The target is a ferredoxin family protein from Chloroflexota.

Target sequence: MSARDDVLPGLEEKYQLYLGIPRHLIPWHPTIDPEKCVGCKECIKFCHDTVYAYDKDKRKVYVANPWHCQVYCQSCTHACNKDAITFPDRREVKARIRELRAQYPPA

Starting binder sequence: GKKRKKKMEKFKKKMKKKIKKKMKKMFEKMRKRGRLNREFDRKFRKLNRNMEKTDDGNPMDAALGAFEDALEEGNVELMFIALEMMLRLMR

Predicted complex (target, then binder):
């Protein structure tokens, strides 16, 4: 099965694949707790991959581009003073990647 | 603030040290298996130089994780892809 046949339309080319696996099949991205987020925008300023955006109506940050998040990256947790950002367990995601590799073997 | 900036710098320093240690182990594994060639060695040396120079809060965990995953696959082409990813992330 070719990874190119399973890409996500509308996702920029540089974000499409993780080591030959379609990026959107890998469950790695931040989650923001809206009860803790105060809308300070530090995570938006920190992230070079534009994962986050600001909701003017709610005055809170949300995850606009989850698949822009680099797999295993969670450095933005250090930019959030309210501990509103969480990530999946790295070991669970790693196990999922091993399963996906069977479906998308390296070239 | 100043306290948050200091905390972030402390985090970057810890991560850089951890990544260097892990990369040394992985490089030694590849060397022992005789899988290194001149192109890979050249790119690996460039990565080490970039790591010494970089001080951004860029995702060093992502770079390390990509290299670990590629190494576990044992596929040389994936190793080159992961190395290129790390070079981009640590410019």
């Amino acid at each position: 099965m070719s990874a190119r046949d399973d890409v996500l339309p509308g996702l920029e080319e540089k974000y499409q694949l993780y080591l030959g696996i379609p990026r959107h099949l890998i469950p790695w991205h931040p989650t923001i707790d809206p009860e803790k987020c105060v809308g300070c925008k530090e995570c938006i300023k920190f992230c070079h991959d534009t994962v986050y955006a600001y909701d003017k109506d709610k005055r809170k940050v949300y995850v606009a581009n989850p698949w822009h998040c680099q797999v295993y990256c969670q450095s933005c947790t250090h930019a959030c003073n309210k501990d509103a950002i969480t990530f999946p367990d790295r070991r669970e995601v790693k196990a999922r990647i091993r399963e996906l590799r069977a479906q998308y073997p390296p070239a | 603030g100043k306290k948050r900036k200091k905390k972030m710098e402390k985090f970057k320093k810890k991560m850089k040290k951890k990544i260097k240690k892990k990369m040394k182990k992985m490089f030694e594994k590849m060397r022992k298996r005789g899988r290194l060639n001149r192109e890979f060695d050249r790119k690996f040396r460039k990565l080490n130089r970039n790591m010494e120079k970089t001080d951004d809060g860029n995702p060093m965990d992502a770079a390390l994780g990509a290299f670990e995953d590629a190494l576990e696959e044992g596929n040389v082409e994936l190793m080159f892809i992961a190395l290129e990813m790390m070079l981009r992330l640590m410019r």

Every structure here, and every gain or loss in binding, is a computed estimate rather than a measurement.

## Trial 1: Position 81

Binder I81, in helix 4, rests against target L19. If the starting design acquires I to M at position 81, which way does predicted binding move?

Sharply upward, and this variant becomes the parent, the design on which further substitutions are made. M81 still lies against L19. Elsewhere, binder R4 and L78 gain contacts with target H78 and R101 respectively, while binder E73 loses its salt bridge to R101. Flexible, unbranched methionine may fit this hydrophobic spot better than isoleucine.

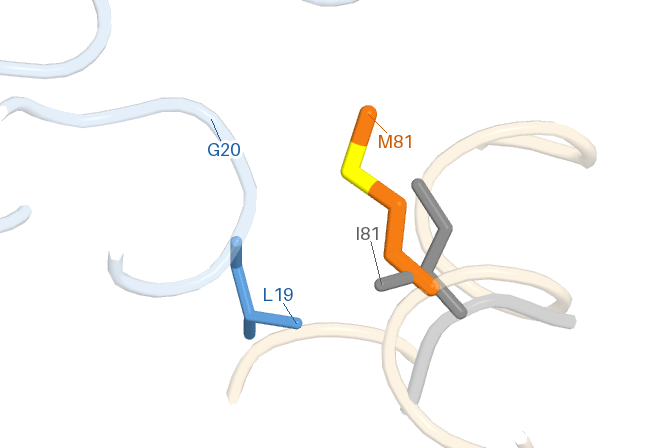
I to M at position 81, with the old side chain gray, the new one orange, and target L19 and G20 blue. Only one of the repeated predictions is pictured each time, with dashes for its possible hydrogen bonds; only those that persist from model to model count as bonds in the text.

## Trial 2: Position 61

The parent's D61, in helix 3, contacts target C73. What does D to Q at position 61 do to binding?

It greatly impairs predicted binding, so the parent stays. Q61 forms hydrogen bonds with target S75 and the backbone of Q74, but binder P59 and A62 lose contact with C73. The new bonds apparently cannot make up for the lost packing or charge.

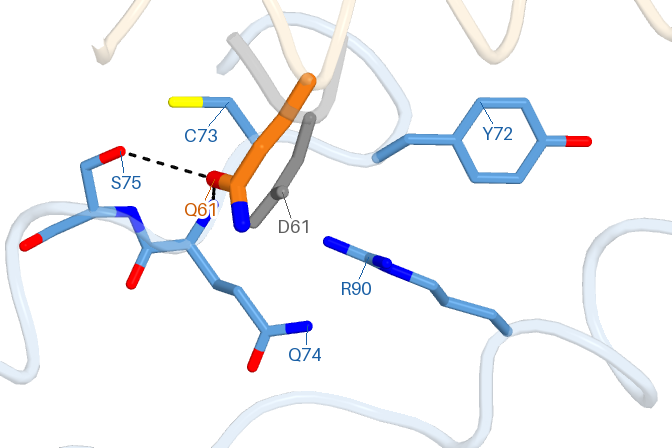
D to Q at position 61, with target Y72, C73, Q74, S75 and R90.

## Trial 3: Positions 56, 66 and 73

Binder D56, in a loop, grazes target F46. In helix 3, A66 brushes target Y18, L19 and Y72, and E73 leans on target R101. True or false: D to L at position 56, A to M at 66 and E to V at 73 together loosen binding?

True, by a wide predicted margin. L56 finds no lasting contact, although M66 meets Y18 and V73 lies against target R101 and P106. Removing two acidic side chains may outweigh the added packing.

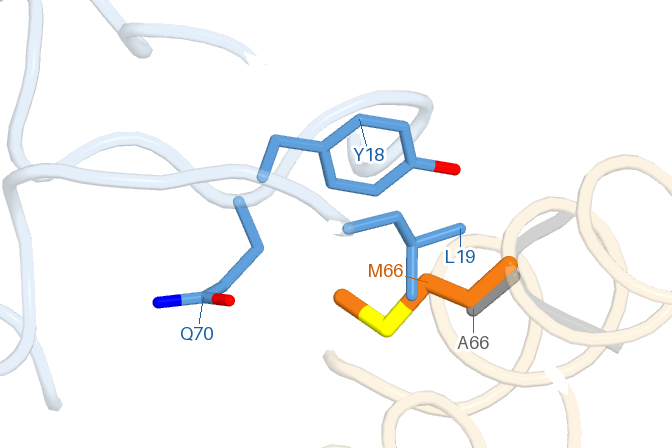
A to M at position 66, with target Y18, L19 and Q70.

## Trial 4: Position 57

The binder's loop residue G57 lightly touches target F46 and H48. With G to V at position 57, is the target held more tightly or more loosely?

More loosely, the prediction says. V57 has no stable partner, and binder P59 leaves target C73, even as neighboring loop residues gain hydrogen bonds. Valine may restrict a backbone shape that glycine allows.

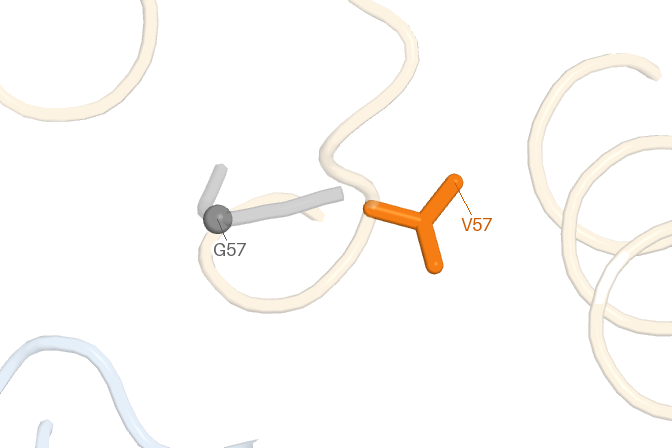
G to V at position 57, with the parent overlaid on the variant's pose and no target residue near enough to draw.

## Trial 5: Position 55

In the same loop, binder D55 just reaches target H48. Does D to Y at position 55 leave the target more firmly bound?

No, it is predicted to be far less firmly bound. The ring finds no steady contact, and binder R4 slips off target H78, though binder N58 gains a hydrogen bond to target S75. These small shifts do not readily explain so large a loss.

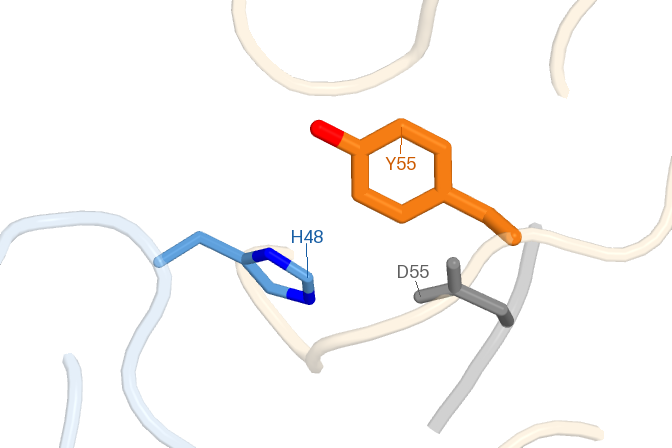
D to Y at position 55, with target H48.

## Trial 6: Positions 61, 72 and 91

Binder D61 touches target C73, binder E72 forms salt bridges with target K94 and R98, and the binder's terminal R91 has no regular partner. Would D to E at position 61, E to D at 72 and R to Q at 91 hurt binding?

Yes, they are predicted to hurt badly, and the variant cannot be placed reliably on the target. Both acidic positions keep their charge, so side-chain length may matter, but the substitution at 91 could also contribute.

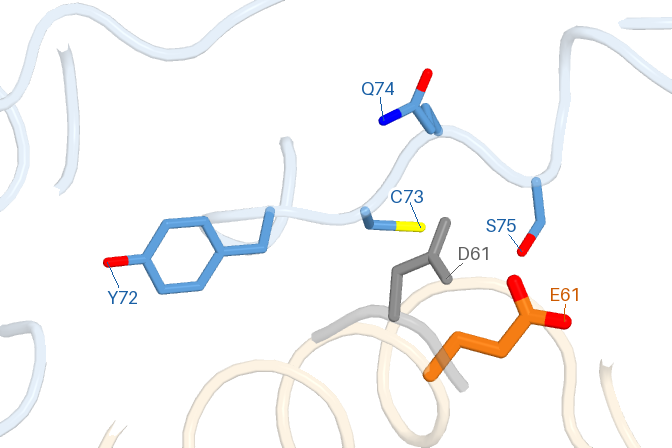
D to E at position 61, overlaid on the parent's pose, with target Y72, C73, Q74 and S75.

## Trial 7: Position 57

The parent still has G57, skimming target F46 and H48. If it acquires G to D at position 57, where does binding go?

Downward, by the computed estimate. D57 settles against F46, so the contacts alone do not explain the decline. Since valine also does worse here, the loop may need glycine's small size or flexibility.

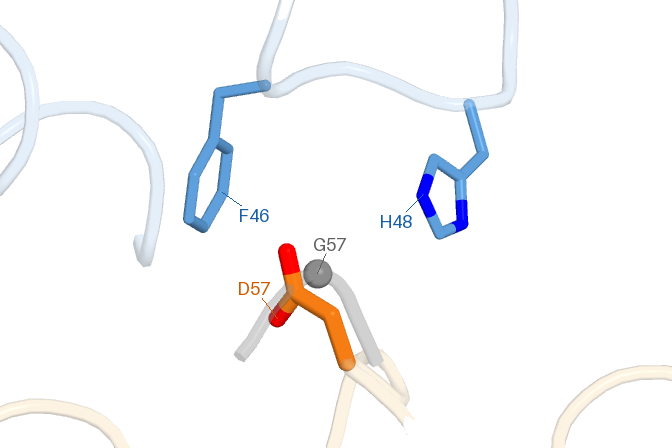
G to D at position 57, with target F46 and H48.

## Trial 8: Positions 11, 62 and 66

Binder F11, in helix 1, grazes target H78. In helix 3, A62 sits against target C73, and A66 brushes target Y18, L19 and Y72. What do F to L at position 11, A to M at 62 and A to L at 66 do to binding?

They severely impair modelled binding, leaving no dependable arrangement of the complex. Larger side chains in place of the two alanines may crowd helix 3 away from the target, though no substitution is tested alone.

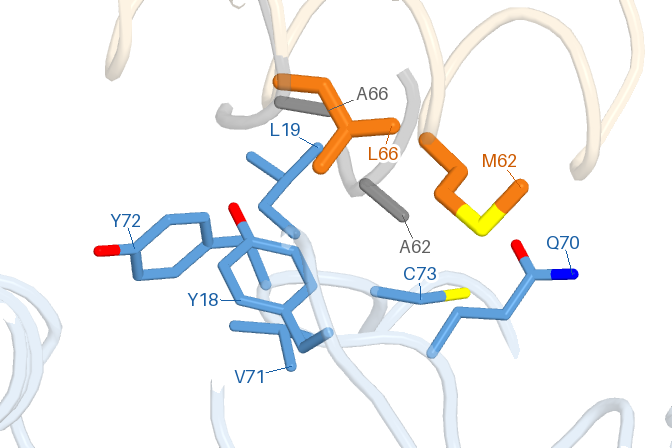
A to M at position 62 and A to L at 66, with target Y18, L19 and Q70 through C73.

## Trial 9: Positions 60, 81 and 82

Binder M60, in helix 3, skims target S75. In helix 4, M81 rests on target L19, which A82 only brushes. True or false: M to L at position 60, M to Y at 81 and A to M at 82 weaken binding?

True, predicted binding is much weaker, and the binder's placement is uncertain. Two bulkier neighbors may overfill the space around L19.

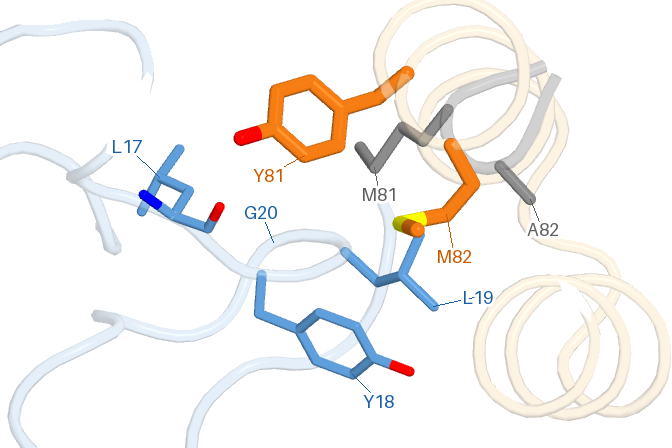
M to Y at position 81 and A to M at 82, overlaid on the parent's pose, with target L17 through G20.

## Trial 10: Position 78

Binder L78, in helix 4, lies against target R101 and P106. Does L to Y at position 78 make binding tighter or looser?

Much looser, as computed. Yet Y78 keeps both partners, adds target L19 and G20, and hydrogen-bonds to R101, while binder R4 loses target H78. The contacts do not account for the loss; perhaps accommodating the large ring strains the fit.

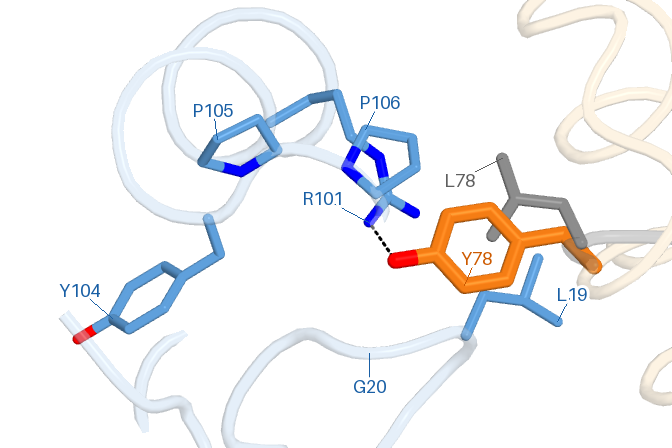
L to Y at position 78, with target L19, G20, R101 and Y104 through P106.

## Trial 11: Positions 11, 58 and 82

Binder F11 lightly touches target H78, as binder N58 does target H48 and S75, and binder A82 does target L19. Do F to M at position 11, N to I at 58 and A to D at 82 give a firmer hold?

No, the expected hold is far weaker, with no trustworthy bound structure. A charge beside hydrophobic L19 could be costly, as could losing a polar loop residue.

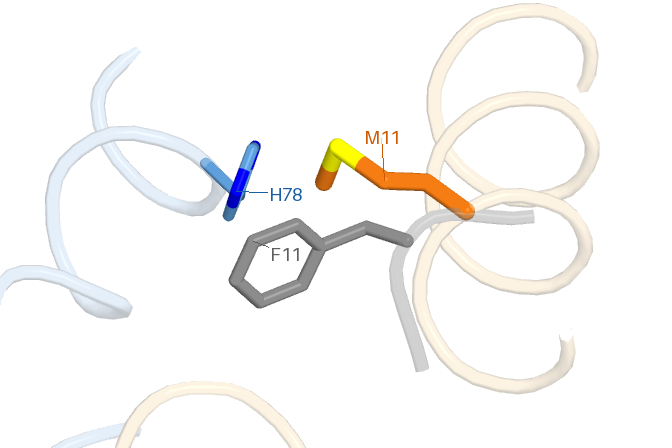
F to M at position 11, overlaid on the parent's pose, with target H78.

## Trial 12: Positions 4, 62 and 82

Binder R4, in helix 1, contacts target H78 and hydrogen-bonds to target N81 and the T77 backbone. Binder A62 meets target C73, and binder A82 grazes target L19. Would R to K at position 4 and A to Q at both 62 and 82 harm binding?

Yes, the predicted harm is large, and the new contacts cannot be read reliably. Lysine may not reproduce arginine's hydrogen bonds, and the glutamines may be too big for their sites.

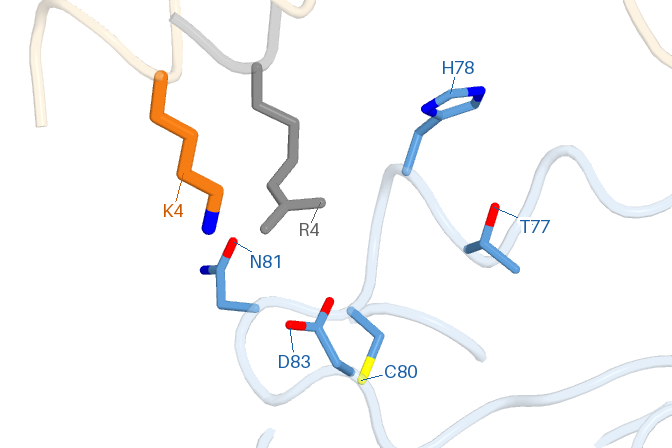
R to K at position 4, overlaid on the parent's pose, with target T77, H78, C80, N81 and D83.

## Trial 13: Positions 70, 72 and 88

In binder helix 3, A70 brushes target L19 and E72 pairs with target K94 and R98. Binder R88, in helix 4, has no lasting contact. Given A to G at position 70, E to K at 72 and R to H at 88, which way does binding move?

Steeply downward in the prediction, with no clear bound position. K72 would probably repel the basic residues that glutamate attracts, and glycine may also destabilize the helix.

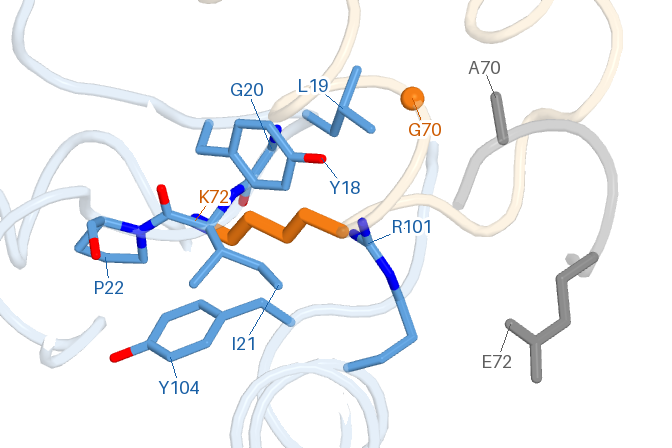
E to K at position 72 and A to G at 70, overlaid on the parent's pose, with target Y18 through P22, R101 and Y104.

## Trial 14: Position 61

Binder D61 still sits against target C73. How does D to W at position 61 affect binding?

It strongly impairs computed binding. Despite its size, W61 only grazes target Y72, Q74 and S75, and binder R4 loses target H78. Together with the glutamine result, this suggests that a short, acidic side chain suits the site.

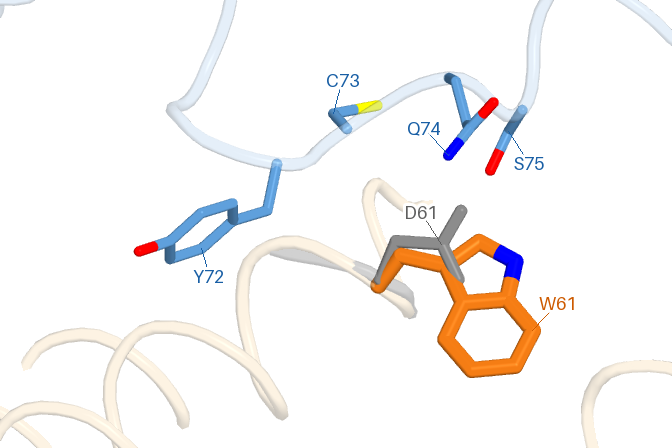
D to W at position 61, with target Y72, C73, Q74 and S75.

## Trial 15: Positions 7, 58 and 78

Binder K7, in helix 1, has no steady partner, loop residue N58 skims target H48 and S75, and binder L78 contacts target R101 and P106. True or false: K to R at position 7, N to Q at 58 and L to V at 78 loosen binding?

False; predicted binding is much tighter, and this variant becomes the parent. R7 only brushes target T77 and H78, while V78 fits against target L19 and P106. Q58 lies against target F46 and H48 and hydrogen-bonds to target D49, the H48 backbone and, through its own backbone, S75. Binder D56 and G57 gain hydrogen bonds to H48 and S75 respectively, and binder E73 regains its salt bridge with R101, though binder P59 leaves target C73.

Glutamine's extra reach may anchor the loop, and compact valine may seat helix 4 better, but their contributions cannot be separated.

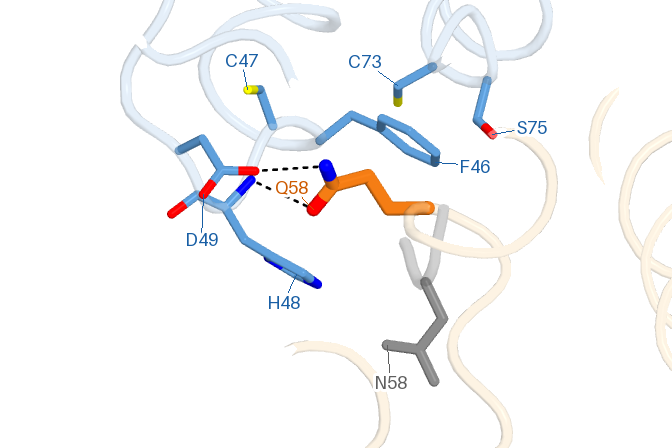
N to Q at position 58, with target F46 through D49, C73 and S75.

## Trial 16: Positions 55, 57 and 59

In the new parent, G57 bonds through its backbone to target S75, while D55 and P59 have no stable contacts. Do D to K at position 55, G to V at 57 and P to A at 59 secure the target more firmly?

No, far less firmly in the model. A59 reaches target Q70, but V57 lacks the S75 bond, and binder D56 and Q58 lose their hydrogen bonds to target H48. The substitutions probably disturb the loop's shape.

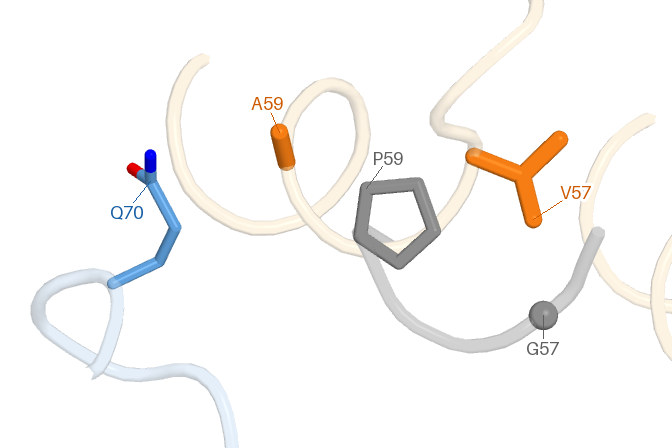
P to A at position 59 and G to V at 57, with target Q70.

## Trial 17: Position 61

Binder D61 now hydrogen-bonds to target S75. Would D to Q at position 61 hurt binding in this parent?

Yes, it is predicted to hurt greatly. Q61 makes no lasting contact, and binder G57 also loses its bond to S75. Glutamine fares poorly in both parents, again suggesting that aspartate's length or charge matters.

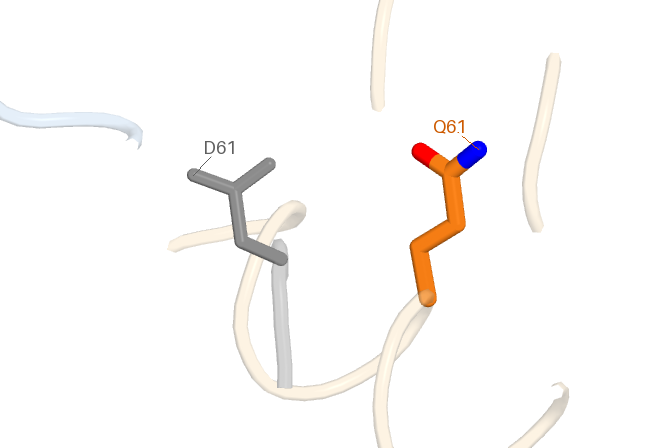
D to Q at position 61, with the parent overlaid on the variant's pose and no target residue near enough to draw.

## What the target wants

The best design overall comes from trial 15 and is predicted to bind far better than the start. It carries K to R at position 7, N to Q at 58, L to V at 78 and I to M at 81.

Final binder sequence: GKKRKKRMEKFKKKMKKKIKKKMKKMFEKMRKRGRLNREFDRKFRKLNRNMEKTDDGQPMDAALGAFEDALEEGNVEVMFMALEMMLRLMR

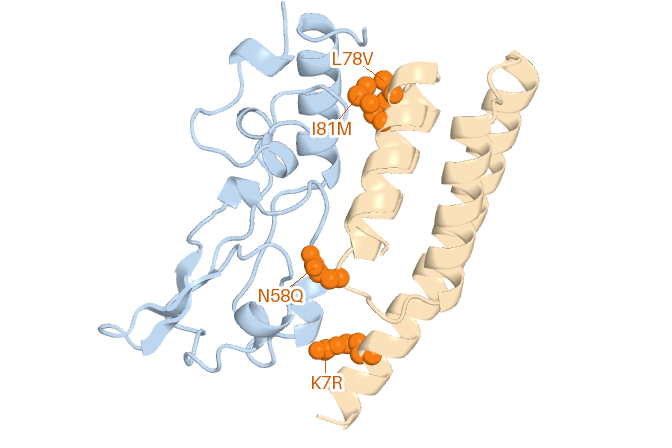
The final complex, with the target pale blue, the binder pale orange, and side chains that differ from the start as orange spheres.

The predictions favor an acidic face on binder helix 3, where E68, D69, E72 and E73 pair with the target's basic R90, K94, R98 and R101. D69 also hydrogen-bonds to target Y18 and Y72. On helix 4 they favor moderately sized hydrophobic side chains, with V78, M81 and M85 covering target Y18, L19, G20 and P106. Of the retained substitutions, only methionine at 81 shows its predicted benefit alone.

Around target H48 and S75, the favored binder offers a hydrogen-bond network built from aspartate at 56, glycine at 57, glutamine at 58 and aspartate at 61. On helix 1, R4 forms a salt bridge with target E42, while hydrophobic M8 and F11 rest against target H78.

The predictions argue against replacing binder G57 or D61, and against tyrosine at 55 or 78. Less certainly, because those substitutions come in groups, they discourage enlarging the alanines at 62, 66 and 82, and shortening E72 or reversing its charge.